# Substitutions in a minibinder against a hemerythrin-like protein

The target is a hemerythrin-like domain-containing protein from Sphingomonas.

Target sequence: MRALMQEHRALCEAPSPDSQALGHIRWRLAHCSRQRMTFLHDVVFAAAERHADVPGAADMLSYKAALPAYRQRISTFLARWPMDAIIAEWNLYRAESARFRPQIHRMLQTEDLFLSRLESGLATSGRIEPQRPTIALQAR

Starting binder sequence: MNQYQRVLKYILKKFAEEVLKNPPTLSPAEKEYYKKKLGKIGKAYREFMGPDDPDSERIYEELAKALA

Structure prediction before any mutation:
Amino acid sequence: MRALMQEHRALCEAPSPDSQALGHIRWRLAHCSRQRMTFLHDVVFAAAERHADVPGAADMLSYKAALPAYRQRISTFLARWPMDAIIAEWNLYRAESARFRPQIHRMLQTEDLFLSRLESGLATSGRIEPQRPTIALQAR
Amino acid sequence: MNQYQRVLKYILKKFAEEVLKNPPTLSPAEKEYYKKKLGKIGKAYREFMGPDDPDSERIYEELAKALA
């Protein structure tokens, strides 16, 4: 996911749109995002809902409750920017992508902390990892 | 194993701790709950796991048999 975001960022640094590269990277990002969200809902959040001893379960469920608002903002951004709009308003797309990118990075950072806690639980046979403060998904 | 595979293995083990108790302790409603969750986890297992983790495959198969 992060590597794909870096590729997309690099394409947005060009003075004009590379529509073939943008189409390919946007498809890869959408596929990876769907796969990640399915995994979070079907595996991670499912476990946190059933097993309170899962490391960080309360933080995971708080994050799950906030996800619909973030997903709606992502969906709205994607619907605003079909390829013909990106080509027609390239500088606006670059600017809006740059404003949106930090929100995506904060989401990925929070999710990576959840995954890291769970995989450390495998190494410690289910021991609870030291608590990290919940990084509230502060609106920015 | 990548991070998703390690996380999935941890979650399979957590489910096994409850489902594979001897003697069995699940009510019919709890069995149905776990049956639905195993179906979703099975999709994730097939998507992210290769055939390269026999331990996770064994746990998943034991869960499937116990909840059948």

All structures and binding effects described here are computed predictions, not measurements.

## 1. Q3K/K14A/F48L

Under Q3K/K14A/F48L, predicted affinity falls below that of the parent sequence, the best design so far. In the parent, binder Q3 hydrogen-bonds to target E119, binder K14 forms a salt bridge with target D53, and binder F48 rests on target Q35 and F39. The variant cannot be placed reliably on the target, so loss of these contacts is only a plausible cause. The starting sequence remains the parent.

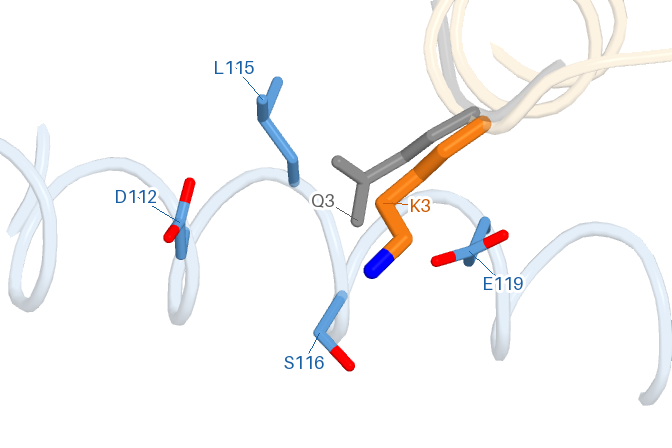
Q3K overlaid on the parent's pose near target D112, L115 and E119, with the old side chain gray, the new one orange and target residues blue. Only one of the repeated predictions is pictured each time, with dashes for its possible hydrogen bonds; only those that persist from model to model count as bonds in the text.

## 2. E30F/Y33K/K40F

For E30F/Y33K/K40F, the prediction is much weaker binding than the parent's. On binder helix 2, E30 pairs with target R50, Y33 lies against that arginine, and K40 touches target D42. No dependable complex emerges, but removing an acid and adding a lysine near an arginine could turn attraction into repulsion. The parent is kept.

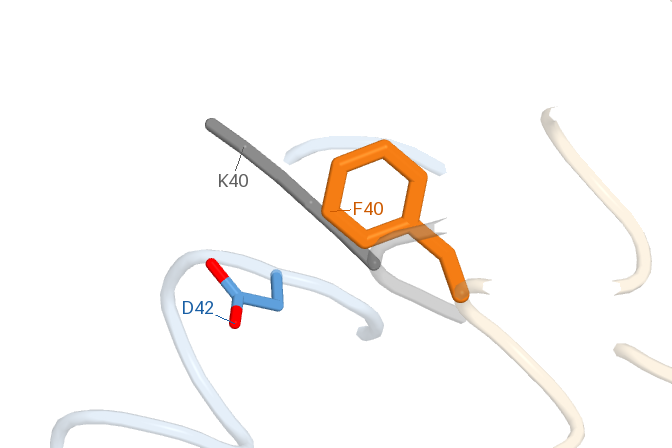
K40F beside target D42.

## 3. R6V/I11M/Y34K

For binding to the target, R6V/I11M/Y34K is predicted to be very harmful. Valine cannot reproduce the salt bridge from binder R6 to target E119. Binder I11 sits against target V43 and A47, and binder Y34 hydrogen-bonds to target R50 and H51. With the new geometry uncertain, no single change can be blamed, and none is retained.

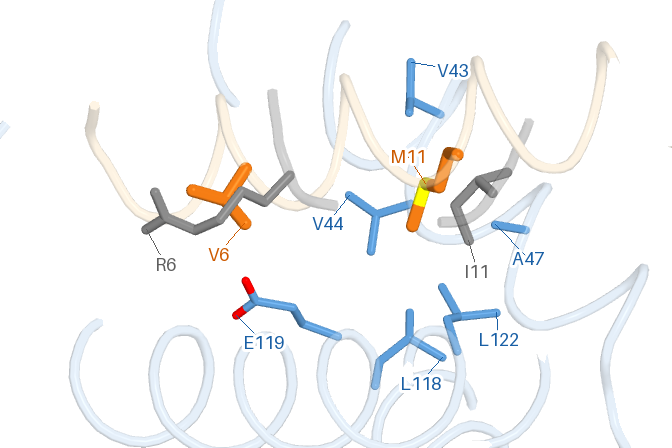
I11M and R6V with target V43, A47, E119 and L122.

## 4. Y4F/I11V/K40F

Note that Y4F/I11V/K40F sharply weakens predicted affinity. Y4F removes the hydroxyl from a binder residue that hydrogen-bonds to target R36, I11V shortens the side chain facing target V43 and A47, and K40F removes a positive charge beside target D42. Small losses may add up, although there is no trustworthy model to confirm this. The parent stands.

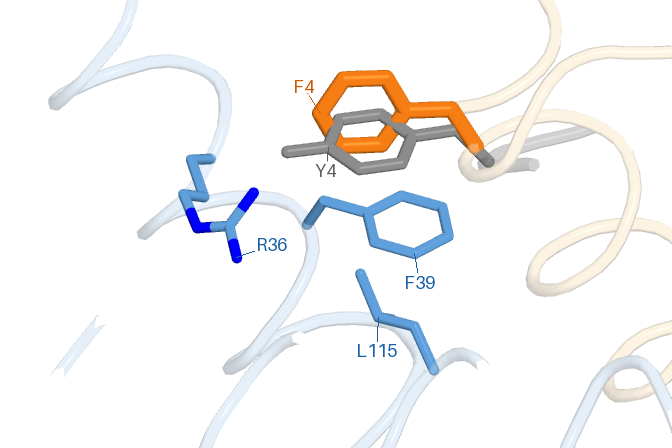
Y4F overlaid on the parent's pose, with target R36, F39 and L115.

## 5. Q3V/Y4Q/Y34H

With Q3V/Y4Q/Y34H, the binder is expected to grip the target about as well as before. Binder V3 touches target L115 and S116, and binder Q4 still meets target F39 and L115, but the original residues' hydrogen bonds to target E119, R36, R50 and H51 disappear. The binder shifts and its K14 reaches target H51, so new packing may offset the losses. The parent is unchanged.

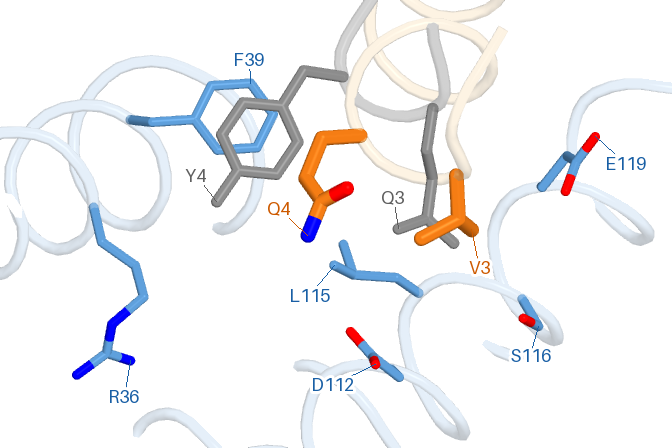
Q3V and Y4Q with target R36, F39, L115, S116 and E119.

## 6. L8V/I41V

Under L8V/I41V, modelled affinity moves downward. Binder L8 spans target F39 and V43, whereas the shorter valine reaches only F39. The binder moves and its V41 settles against target V43, apparently without making up the difference. This hydrophobic patch may need the larger side chains, which the parent keeps.

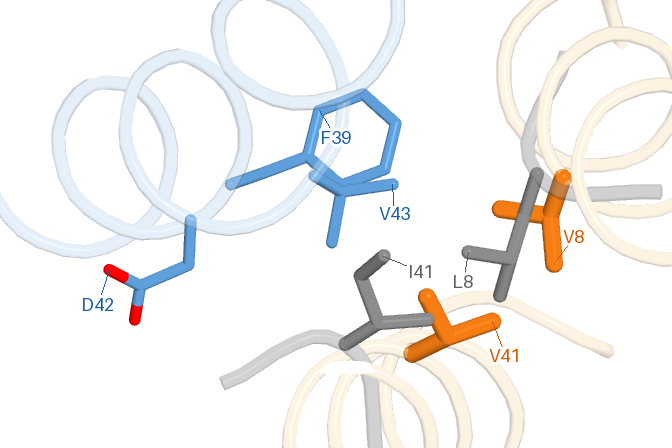
L8V and I41V with target F39, D42 and V43.

## 7. R6Y/I11K/F48W

For R6Y/I11K/F48W, computed binding is far weaker than the parent's, and the variant is dropped. Its placement is unresolved, but the old contacts suggest several costs. Binder position 6 loses the charge that pairs with target E119, position 11 brings a charge to nonpolar target V43 and A47, and position 48 must fit a larger ring against target Q35 and F39.

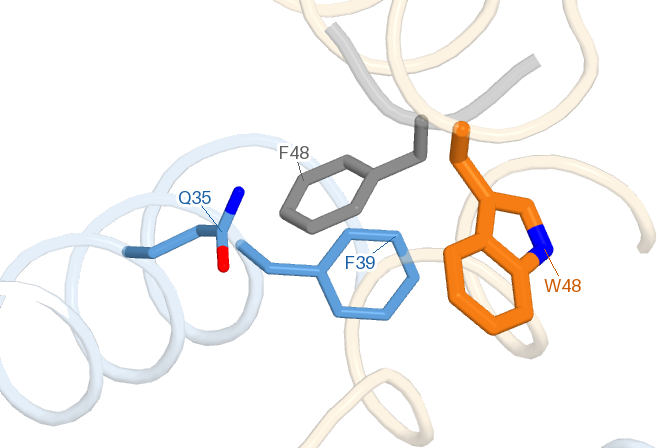
F48W overlaid on the parent's pose, with target Q35 and F39.

## 8. Y33N/A44D

For predicted binding, Y33N/A44D is strongly detrimental. Y33N removes the binder ring that lies against target R50. Binder A44 only grazes target F39 and V43, and an aspartate there might have to shed water beside these nonpolar groups. No reliable structure is available to test this idea, and neither substitution is kept.

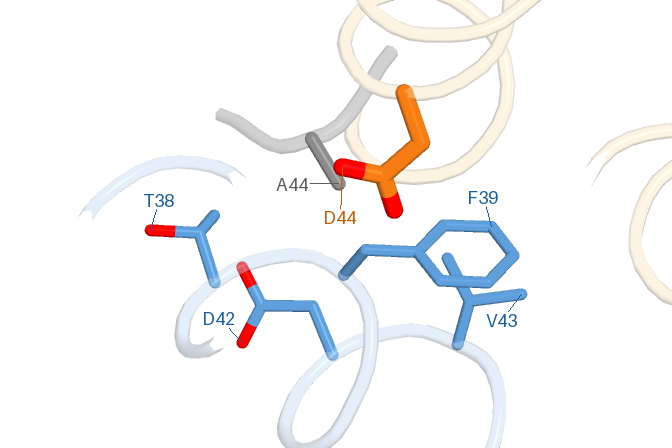
A44D with target T38, F39, D42 and V43.

## 9. R6K/F15A/E18L

R6K/F15A/E18L greatly weakens computed affinity. R6K preserves the charge facing target E119, but F15A removes the binder ring covering target A47 and H51, and E18L rules out a salt bridge to target R50. The latter two look more disruptive chemically, though the variant's own contacts cannot be established. The parent is retained.

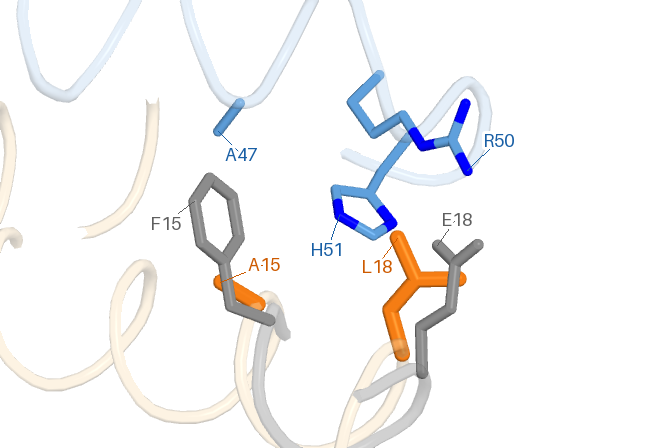
E18L and F15A overlaid on the parent's pose, with target A47, R50 and H51.

## 10. Y4L/R6E/Y10H

With Y4L/R6E/Y10H, the binder is predicted to hold the target far less well. In the parent, Y4 contacts target R36, F39 and L115, while Y10 covers a patch including target L118 and L122. R6E reverses the charge facing target E119, making repulsion a possible contributor. The variant has no convincing bound arrangement and is set aside.

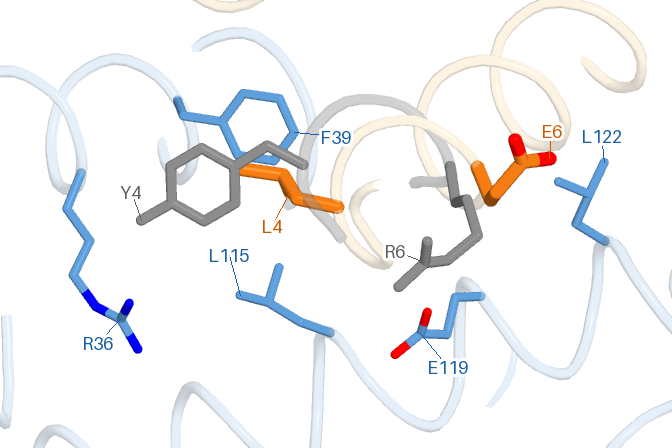
Y4L and R6E overlaid on the parent's pose, with target R36, F39, L115 and E119.

## 11. I11L/K14Y

Under I11L/K14Y, predicted affinity drops steeply, and the parent stays. Tyrosine cannot replace the salt bridge from binder K14 to target D53, and leucine presents a different shape to target V43 and A47. Methionine, valine, lysine and leucine at binder position 11 all accompany large losses and uncertain complexes. This suggests a specific fit for isoleucine, although it is never changed alone.

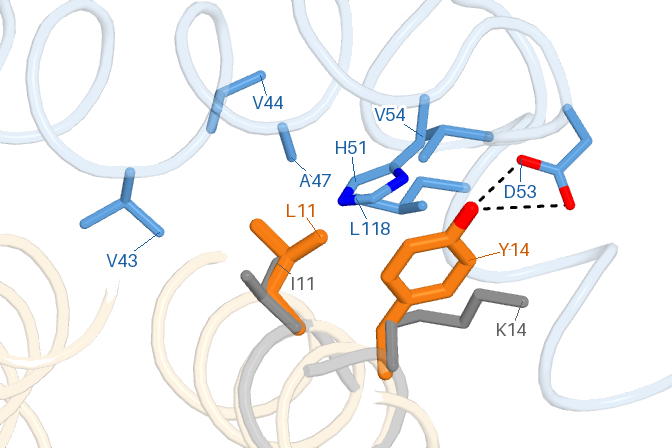
I11L and K14Y with target V43, A47, H51 and D53.

## 12. R6W/F48L

For R6W/F48L, the modelled result is much poorer binding. R6W removes the binder's charge beside target E119, and F48L removes its aromatic partner for target F39. Either could matter, and without a credible complex their effects remain speculative. Both are discarded.

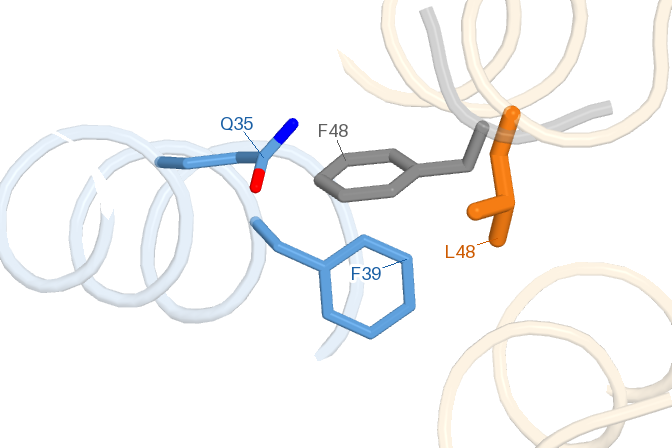
F48L overlaid on the parent's pose, with target Q35 and F39.

## 13. E30W/K37R

For binding to the target, E30W/K37R is predicted to be beneficial. Binder position 30 trades its salt bridge with target R50 for packing against it, and a broad indole ring suits arginine's flat, charged group. Binder position 37 leaves target A46 and brings a like charge near R50, which does not explain a gain. The binder also shifts, letting its K14 touch target L122 and hydrogen-bond to target S125, which may help. This variant becomes the parent sequence.

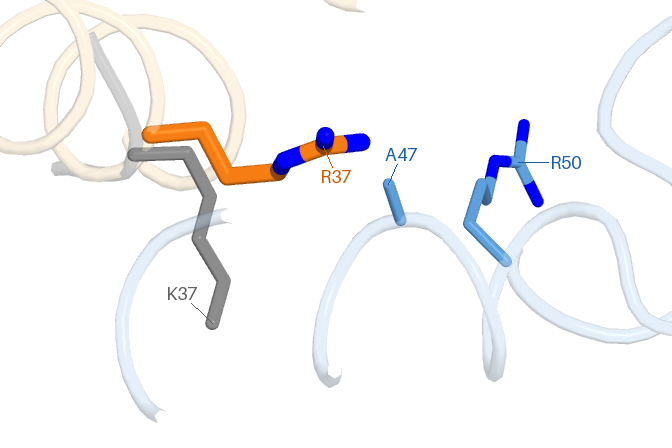
K37R with target A47 and R50, the old binder overlaid on the new pose.

## 14. Y10A/E17R/E47V

Note that Y10A/E17R/E47V improves predicted affinity. As the binder repositions, its small A10 keeps the tyrosine's contacts with target E119 and L122 but not A123. Binder R17 hydrogen-bonds to the backbone of target L122, and binder V47 rests on target Q35, whereas both glutamates scarcely reached the target. A closer fit may underlie the gain. All three substitutions join the parent sequence.

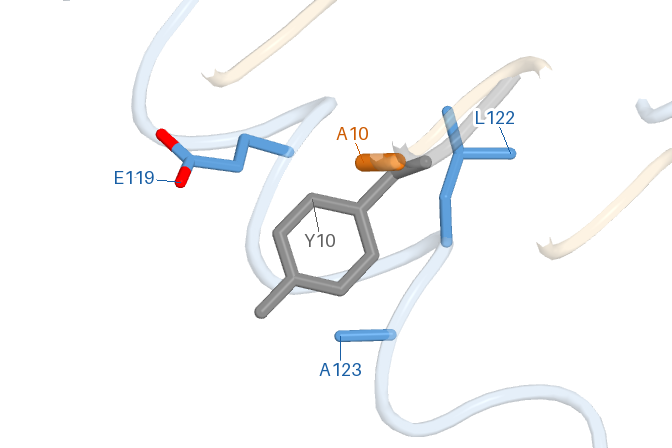
Y10A with target E119, L122 and A123.

## 15. Q3V/Y4Q/L63V

With Q3V/Y4Q/L63V, the binder is expected to grip the target better. Binder V3 lies against target D112, L115 and S116, giving up a hydrogen bond to the D112 backbone. Binder Q4 keeps only target F39, losing the tyrosine's hydrogen bonds to target R36 and E111. Binder V7 exchanges target L115 for L118, while binder R6 loses its salt bridge and R17 its bond to target L122.

These contacts do not readily explain the gain, and position 63, on binder helix 3, has no persistent target contact before or after. Q3V/Y4Q also appears in the neutral variant 5, so the background or the third substitution probably matters. This variant becomes the parent sequence.

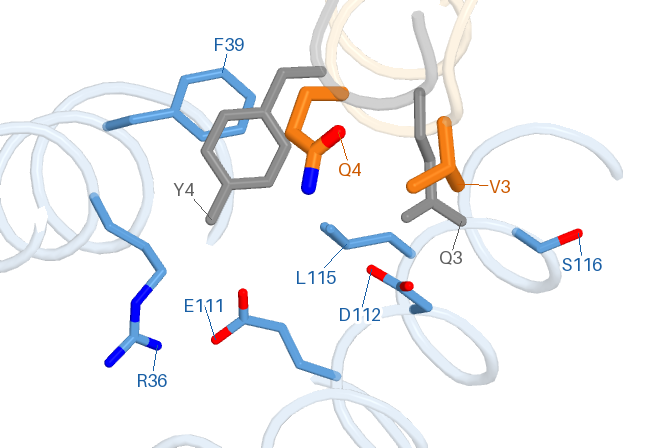
Y4Q and Q3V with target R36, F39, E111, D112, L115 and S116.

## 16. V7A/K40F/A68R

Under V7A/K40F/A68R, computed affinity declines. Binder V7 spans target F39, L118 and E119, whereas alanine touches only target L115. Binder F40 still meets target D42 but cannot form the lysine's salt bridge, and binder R68 makes no lasting contact. Reduced packing and lost charge pairing are both plausible causes. The parent is kept.

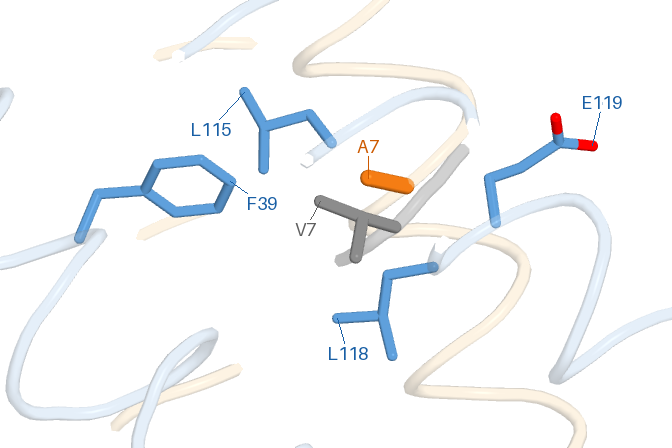
V7A with target F39, L115, L118 and E119.

## 17. E18Y/W30Y/A44Q

For E18Y/W30Y/A44Q, the prediction is far weaker binding than the parent's. Target R50 loses both its salt bridge with binder E18 and its packing with binder position 30, where tyrosine meets target L137 instead. Binder Y33 and R37 now engage that arginine, and binder Q44 reaches target F39 and V43, but binder K40 loses its salt bridge. The new contacts seem poor replacements, and the variant is dropped.

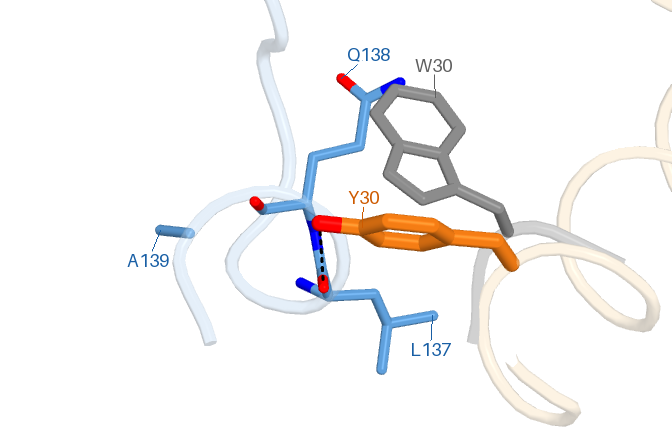
W30Y with target L137, Q138 and A139, the old binder overlaid on the new pose.

## 18. R17F/E18W/F48Y

For modelled binding, R17F/E18W/F48Y is very harmful. Binder F17 and W18 lie against target I128, giving up a hydrogen bond to the backbone of target G126 and the salt bridge to target R50. Binder Y48 adds a hydrogen bond to the backbone of target Q35, but binder V7 loses target F39 and L118. The peripheral contacts may come at the expense of central packing. The parent is unchanged.

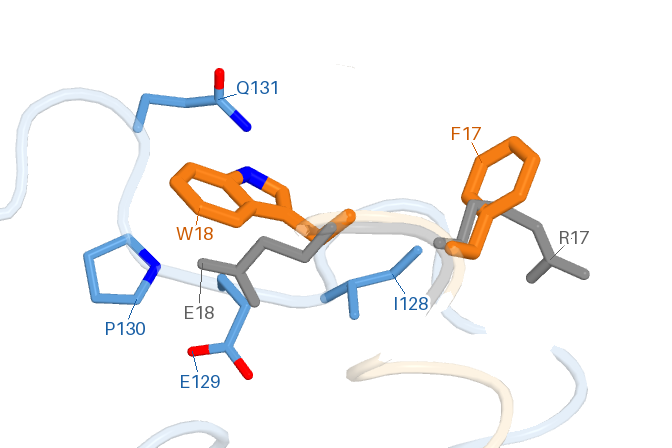
E18W and R17F with target I128 and E129, the old binder overlaid on the new pose.

## The resulting design and what the target favors

The best design is variant 15, which carries Q3V/Y4Q/Y10A/E17R/E30W/K37R/E47V/L63V. It is predicted to bind far better than the starting sequence, through a confidently modelled interface.

Final sequence: MNVQQRVLKAILKKFAREVLKNPPTLSPAWKEYYKKRLGKIGKAYRVFMGPDDPDSERIYEEVAKALA

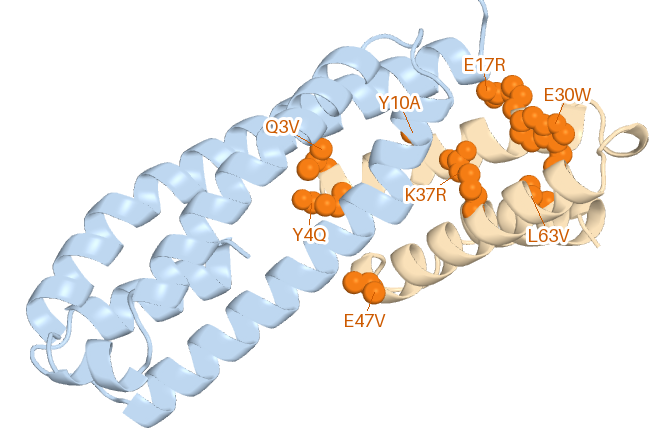
The final complex, with the target pale blue, the binder pale orange and side chains that differ from the start as orange spheres.

The predictions favor a nonpolar center. On binder helix 1, V7 and L8 meet target F39, V7 also reaches target L118, and I11 fits against target V43, V44 and A47. Helix 2 adds a small A44 and an aromatic F48 against target F39. Compact side chains at binder positions 3, 10 and 47 suit the surrounding surface.

Around this center, the predictions favor complementary polar groups: an acid at binder position 18 with tryptophan at 30 for target R50, lysine at 40 for target D42, and long hydrogen-bond donors at 14 and 17 for target S125 and G126.

They disfavor variants that shorten binder V7 or L8, replace R6, I11 or F48, put a larger polar residue at position 44, or remove the charge from K14, E18 or K40. Because every variant combines substitutions, each of these preferences is inferred from groups of changes.